# A nanobody against a Derxia DUF4144 family protein

The binder covers a surface of this DUF4144 family protein from Derxia that is made of a short helix, the loops around it, part of a strand and the acidic end of the chain shown. Aromatic and aliphatic side chains lie among charged ones here. All structures and binding effects described below are computed predictions, not measurements.

Target: MTRTPCWPGVLRQRGIDELLPVRDVGHWTSDLDFRHWRPHDGDCVIDSNGVVFDAVLPVSACPPAIVPRGDGSLMSLGKFSELVRRHLSMAGQCCVSKIELASFAEGIALVAQTAD

Starting nanobody: QVQLVESGGGLVQAGGSLRLSCAASGRTSRIKIVGWFRQAPGKEREFVAAIIWRVGSTYYADSVKGRFTISRDNAKNTVYLQMNSLKPEDTAVYYCAATSIFQRPIDIEEYYPYWGQGTQVTVSS

Predicted starting complex, target first:
Amino acid sequence: MTRTPCWPGVLRQRGIDELLPVRDVGHWTSDLDFRHWRPHDGDCVIDSNGVVFDAVLPVSACPPAIVPRGDGSLMSLGKFSELVRRHLSMAGQCCVSKIELASFAEGIALVAQTAD
Amino acid sequence: QVQLVESGGGLVQAGGSLRLSCAASGRTSRIKIVGWFRQAPGKEREFVAAIIWRVGSTYYADSVKGRFTISRDNAKNTVYLQMNSLKPEDTAVYYCAATSIFQRPIDIEEYYPYWGQGTQVTVSS
């Protein structure tokens, strides 16, 4: 278990199909949207290895702290693939049901391509 | 970065109408929420209205509900605030604000990192 994500990763807001790409620690710590954001239960970052980090409020302001879920819970690649498919479907891409990810990094890259 | 510019403010008699515009530029494709806030002299800035960019859902403060309408024009990257039946109490500087991440609740000004310069609306009795 590590204290920090293996970037890049994606931020998942519970109940929202759109995923947000996070390129690196500098992006997370300096992006104005992340710095003004208040996380809710279930909001998390999934890193390049599939490790899940919960977004929680720090004692002081922004950005939210990201802490390993439990002792470093791993999201299955199958579950992550489903999240990416929902994101791409929301972005208007067709044939998303046929997407099978070979890695977390592949899914993160697809999210990054459609987030801009 | 997102830049916001308000326009359309001015002096109007009570009962009149104005339409404010908020033109967005920069990384506009990432905008999730655009809101309007206002600040009257000597008062704290307060929420007026917001629109969720992609789905078009709208939210209003109780004090303006039924009189104000927020809308958007995706092709122009512009959000409008149509203000009808204006009252002297609506006199304020009106600010457009935006965020590129979903926020709950939607009416907390601290959750919006991007702000315009403000446009003055003055309603005379």
């Amino acid at each position: 278990m590590t204290r920090t994500p293996c970037w890049p990763g994606v931020l998942r807001q519970r109940g929202i199909d759109e995923l947000l790409p996070v390129r690196d620690v500098g992006h997370w710590t300096s992006d104005l949207d992340f710095r003004h954001w208040r996380p809710h239960d279930g909001d998390c970052v999934i890193d390049s290895n599939g490790v899940v980090f919960d977004a929680v409020l720090p004692v002081s302001a922004c950005p939210p702290a990201i802490v390993p879920r439990g002792d470093g819970s791993l999201m299955s690649l199958g579950k992550f693939s489903e999240l990416v498919r929902r994101h791409l479907s929301m972005a208007g891409q067709c044939c998303v049901s046929k997407i099978e990810l070979a890695s977390f990094a592949e899914g993160i890259a697809l999210v990054a391509q459609t987030a801009d | 970065q997102v830049q916001l510019v308000e326009s359309g403010g001015g002096l109007v008699q009570a009962g009149g109408s104005l339409r404010l515009s908020c033109a967005a530029s920069g990384r506009t494709s990432r905008i999730k929420i655009v809101g309007w806030f206002r600040q009257a002299p000597g008062k704290e800035r307060e929420f007026v209205a917001a629109i969720i960019w992609r789905v078009g859902s709208t939210y209003y403060a109780d004090s303006v509900k039924g009189r104000f309408t927020i809308s958007r024009d995706n092709a122009k990257n512009t959000v409008y605030l149509q203000m009808n039946s204006l009252k002297p109490e609506d006199t304020a500087v009106y600010y457009c604000a935006a965020t590129s991440i979903f926020q709950r609740p939607i009416d907390i000004e601290e959750y919006y990192p991007y702000w315009g310069q403000g446009t003055q609306v003055t309603v005379s009795s």

Residues are numbered sequentially along each chain, not by an antibody scheme. Each candidate is built on the best design so far, called the reference, and compared with it.

## CDR3 along the target helix

Candidate 1 combines R27→K in CDR1 with P113→A in CDR3. R27 forms a salt bridge with target D116, and P113 rests against target L32, D33 and H36. The candidate underperforms in silico. A113 keeps the helix contacts, while K27 finds no lasting partner. Either the lost bridge or a backbone freed from proline's ring could be responsible.

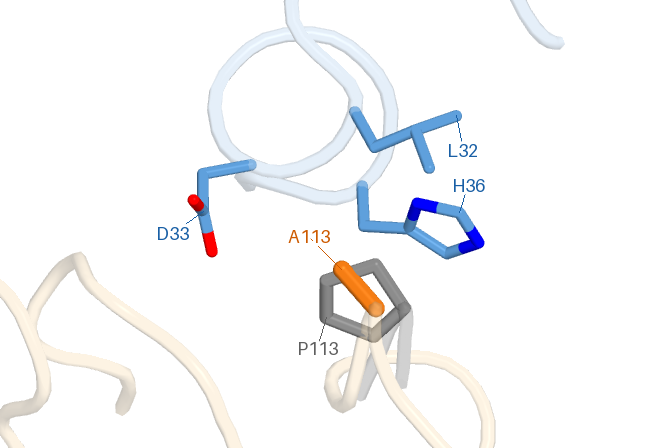
P113→A beside target L32, D33 and H36, with the old side chain gray, the new one orange and target residues blue. Here and below, any dashes link polar atoms that lie close in one sampled model; the text counts only contacts that most of the models share.

Candidate 2 makes S100→R, Y112→F and P113→A. S100 lies against target D33 and shares a backbone hydrogen bond with it, Y112 grazes target H36, and P113 sits on the helix. In silico it draws level with the reference and is not kept. R100 forms salt bridges with target D33 and D116, and F112 still grazes H36. A113 no longer reaches D33, and binder K32 stops nestling against target E18, so gains and losses may cancel.

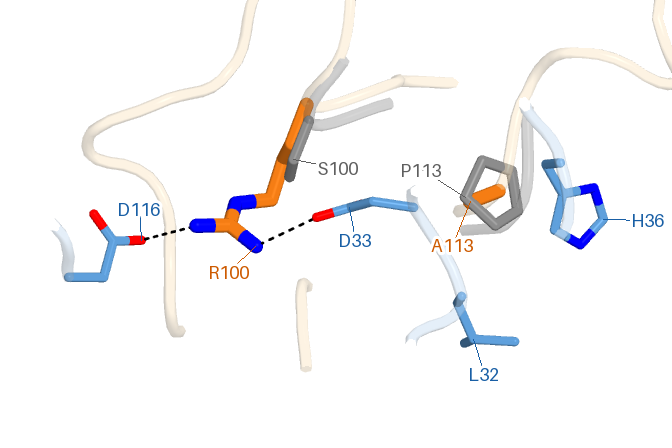
P113→A and S100→R with target L32, D33, H36 and D116.

Candidate 3 has only P113→L, replacing the ring that meets target L32, D33 and H36. It underperforms by a wide margin in silico, and the complex cannot be modelled reliably. Leucine probably needs more room than the helix leaves here.

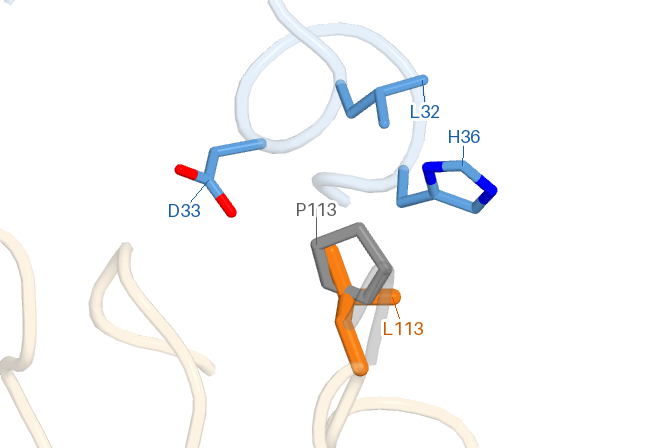
P113→L next to target L32, D33 and H36.

Candidate 4 brings together I108→T, Y112→F and P113→A. I108 has no persistent target contact, Y112 brushes target H36, and P113 lies on the helix. This set underperforms in silico. The new residues touch what the old ones did, but binder Q103 loses its hydrogen bond to the backbone of target H36, which may reflect a shift in the loop.

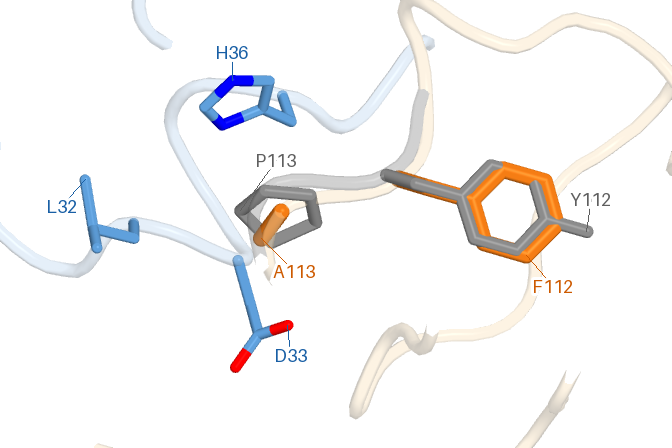
P113→A and Y112→F near target L32, D33 and H36.

Candidate 5 pairs S100→R, at the contact with target D33, with Y112→F, at the edge of target H36. It outperforms the starting design in silico and becomes the reference. R100 lies against D33 and forms a salt bridge with it, while F112 remains peripheral. Close contacts lapse between binder K32, I101 and P113 and target E18, Q13 and D33, respectively. The new charge pair is the likeliest benefit, though it is not isolated. Candidate 2 differs only by P113→A, so alanine appears to carry a cost in this background.

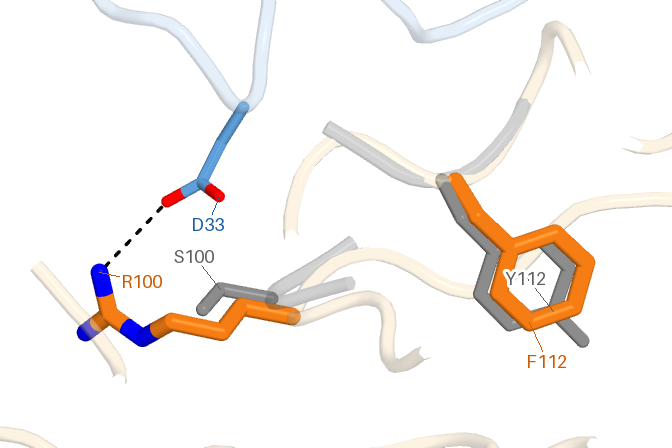
S100→R and Y112→F, shown with target D33.

## CDR3 around target D33 and W37

Candidate 6 introduces I101→V, Y111→F and F112→P. I101 fits against target L20, D33, F34 and W37, Y111 leans on target R38, and F112 skims target H36. The result underperforms heavily in silico, with no dependable binding geometry. Valine may underfill the largely hydrophobic patch, but the missing hydroxyl or the new proline could also matter.

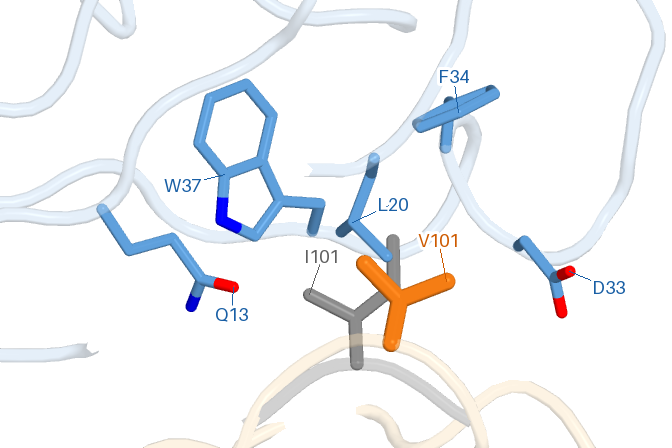
I101→V among target Q13, L20, D33, F34 and W37.

In candidate 7 the changes are Q103→Y, Y111→K and F112→Y. In this reference Q103 only lightly meets target H36 and W37, Y111 lies against target R38, and F112 is marginal to H36. It badly underperforms in silico, leaving the binder's placement uncertain. Lysine would put a positive charge beside R38, and tyrosine at 103 may be too bulky.

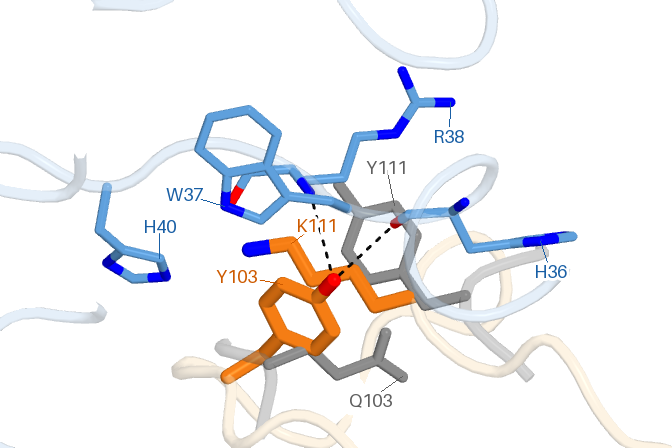
Q103→Y and Y111→K with target H36, W37, R38 and H40.

Candidate 8 carries R54→G in CDR2 and R100→H. R54 rests on target M90, and R100 bridges to target D33. In silico the pair underperforms severely, and no trustworthy complex emerges. Histidine is shorter than arginine and mostly neutral, so it probably cannot sustain the bridge, and glycine has no side chain to offer M90.

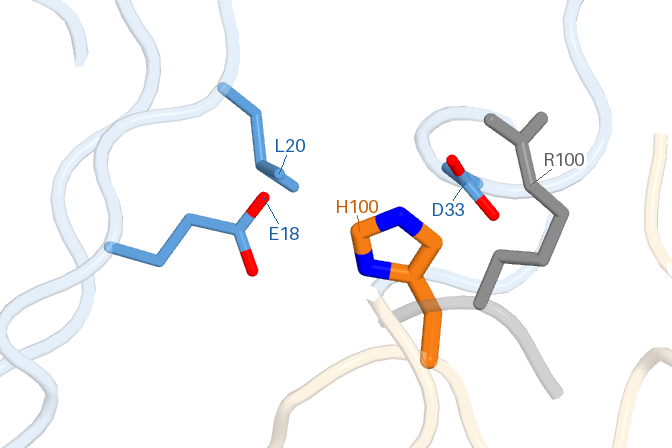
R100→H near target E18, L20 and D33.

Candidate 9 makes the single change Y114→L. The tyrosine lies against target L32 and D33 and hydrogen bonds to D33. Leucine underperforms it in silico. L114 holds no stable target contact. Elsewhere, binder R104 gains a hydrogen bond to the backbone of target R14, and binder D107 meets target R38 and hydrogen bonds to H40. These additions evidently do not replace the tyrosine's reach and hydroxyl.

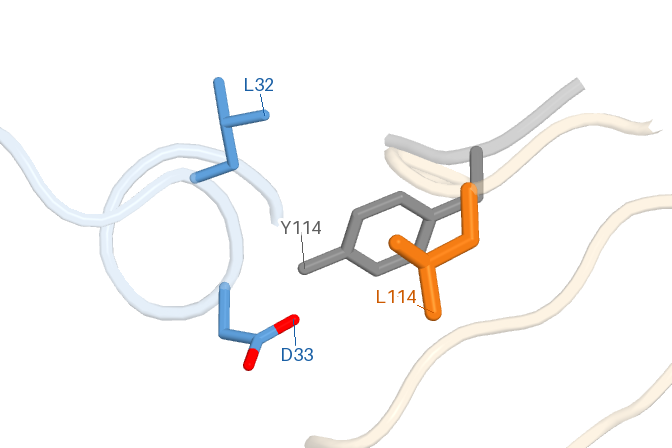
Y114→L beside target L32 and D33.

Candidate 10 combines W53→R, Q103→T and P113→A. W53 has no regular target partner, Q103 brushes target H36 and W37, and P113 touches target L32 and H36. The combination underperforms in silico. R53 gains nothing, A113 keeps proline's contacts, and T103 falls out of touch. Threonine may be too short, although the other changes could contribute.

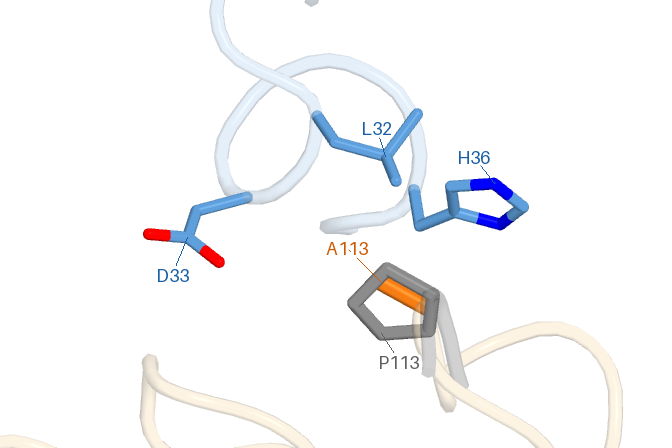
P113→A against target L32, D33 and H36.

## CDR1 and the target's C-terminal end

Candidate 11 makes R27→K, T99→M and P113→A. R27 bridges to target D116, T99 has no sustained target contact, and P113 meets target L32 and H36. This one outperforms the reference in silico, and all three changes carry forward. K27 lies against D116 without a salt bridge, binder R30 also settles against D116, A113 keeps its helix contacts, and M99 stays off the target. The contacts do not explain the gain well. R27→K and P113→A underperformed together in candidate 1, so M99 or the R100/F112 background may make the difference.

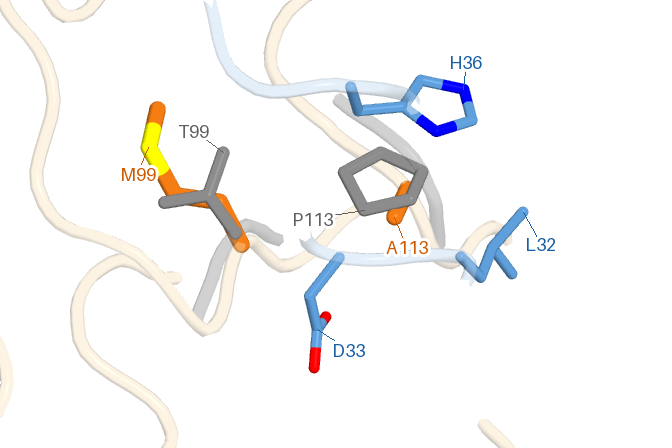
P113→A and T99→M, with target L32, D33 and H36.

Candidate 12 changes only R30→K. Here R30 forms a salt bridge with target E18, hydrogen bonds to the backbone of target T114, and lies along target A115 and D116. Lysine outperforms arginine in silico, giving a new reference. K30 keeps all of this except the A115 contact. Its smaller charged tip may fit more easily between E18 and the end of the chain.

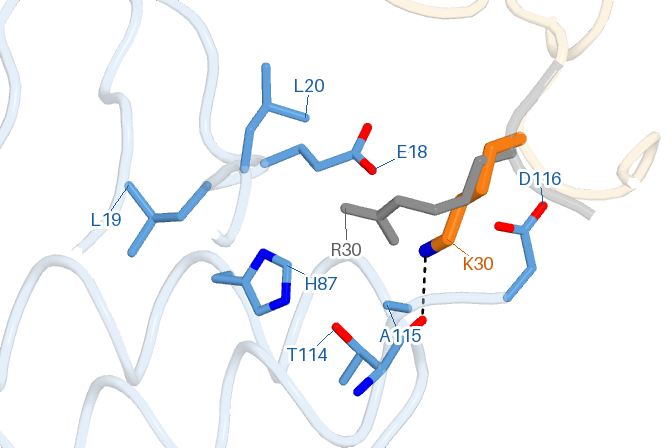
R30→K among target E18, L20, T114, A115 and D116.

## The aromatic and polar contacts of CDR3 and CDR1

Candidate 13 pairs Y111→F with Y114→W. Y111 leans on target R38, while Y114 covers target L32 and D33 and hydrogen bonds to D33. Although both positions stay aromatic, the candidate underperforms sharply in silico and has no reliable modelled arrangement. Both hydroxyls are gone and tryptophan adds bulk, any of which might unseat the loop.

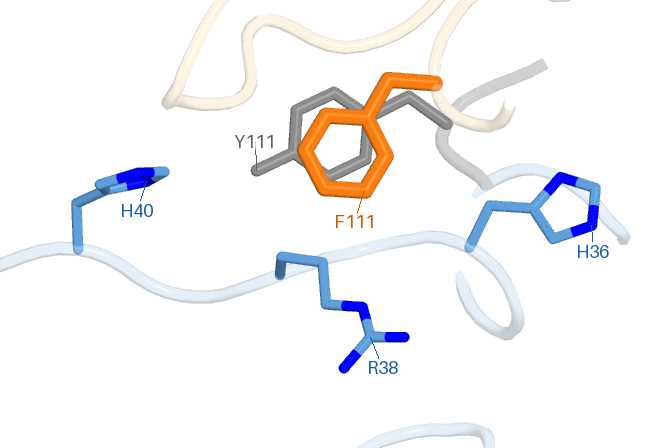
Y111→F near target H36, R38 and H40.

Candidate 14 has F102→L and Y114→R. F102 lies against target I16 and makes a backbone hydrogen bond with target Q13, and Y114 holds target L32 and D33. It underperforms greatly in silico. Yet L102 keeps both interactions, and R114 touches L32 and forms a salt bridge with D33, so the contacts alone do not account for the drop. The aromatic rings may fit better, or R114 may compete with binder R100 for D33.

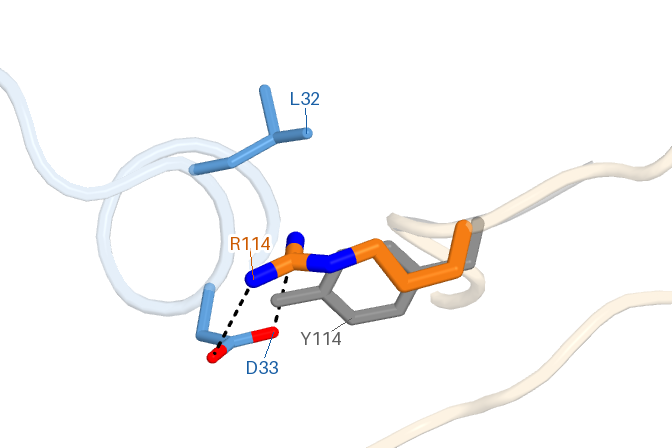
Y114→R with target L32 and D33.

Candidate 15 introduces R100→Y, Q103→M and F112→Y. In this reference R100 bridges to target D33 and D116, Q103 rests on target W37 and hydrogen bonds to the backbone of H36 and R38, and F112 grazes H36. In silico it underperforms by a long way, with the binder's position unresolved. Tyrosine lacks arginine's charge and methionine lacks glutamine's amide, so two polar anchors probably go at once.

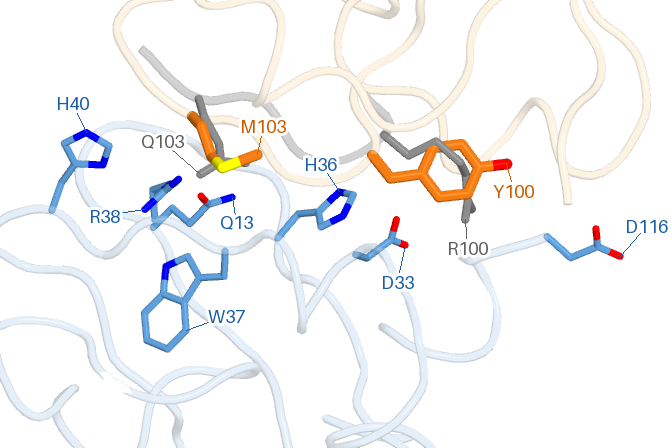
Q103→M and R100→Y with target D33, H36, W37, R38 and D116.

Candidate 16 makes K30→N and F102→Y. K30 engages target E18, T114 and D116, and F102 meets target Q13 and I16. The pair underperforms steeply in silico. Y102 preserves its contacts. N30 touches and hydrogen bonds to D116, but loses the E18 salt bridge and the bond to the T114 backbone. The shorter, neutral side chain is the likelier cause, though the added hydroxyl at 102 is not tested separately.

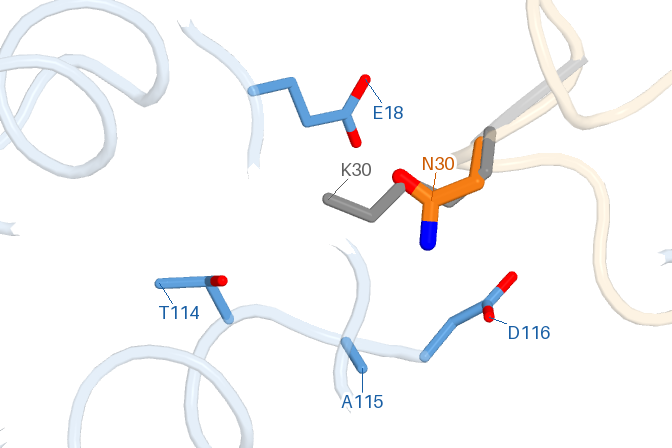
K30→N beside target E18, T114, A115 and D116.

Candidate 17 combines I101→V, Q103→R and R104→S. I101 sits against target L20, D33, F34 and W37, Q103 meets W37 and the nearby target backbone, and R104 shares a backbone hydrogen bond with target H40. The trio underperforms drastically in silico, and no credible complex is predicted. Less hydrophobic bulk at 101 and a positive charge near target R38 are plausible causes that cannot be separated from the serine.

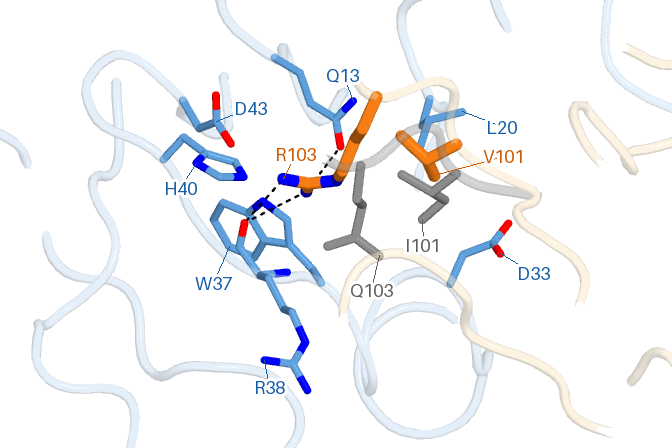
Q103→R and I101→V with target L20, D33, W37, R38 and H40.

## What the target wants from a binder

Candidate 12 is the best design overall. It carries R27→K, R30→K, T99→M, S100→R, Y112→F and P113→A, far outperforms the start in silico, and has a confidently predicted interface.

Final nanobody: QVQLVESGGGLVQAGGSLRLSCAASGKTSKIKIVGWFRQAPGKEREFVAAIIWRVGSTYYADSVKGRFTISRDNAKNTVYLQMNSLKPEDTAVYYCAAMRIFQRPIDIEEYFAYWGQGTQVTVSS

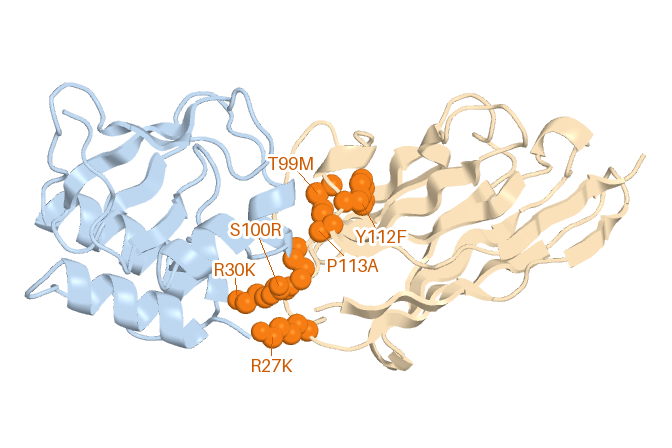
The final complex, with the target pale blue, the binder pale orange and side chains that differ from the start as orange spheres.

The predictions favor long, positive side chains facing the target's acids: R100 toward D33 and D116, and K30 and K32 toward E18, with binder K27 and S29 also meeting D116. They favor keeping the CDR3 core of I101 on the target's L20, F34 and W37 patch, F102 on target I16, Q103 and R104 hydrogen bonding along target H36 to H40, and Y111 on target R38. Most of these were varied only in combination, so their individual importance is uncertain.

Single changes give clearer guidance, favoring lysine over arginine at 30, tyrosine over leucine at 114, and a compact residue at 113, where proline or alanine fits against target L32 and H36. The predictions argue against bulk at 113, losing the positive charge at 30 or 100, and replacing the core residues of CDR3, even where the substitute appears to keep the same contacts.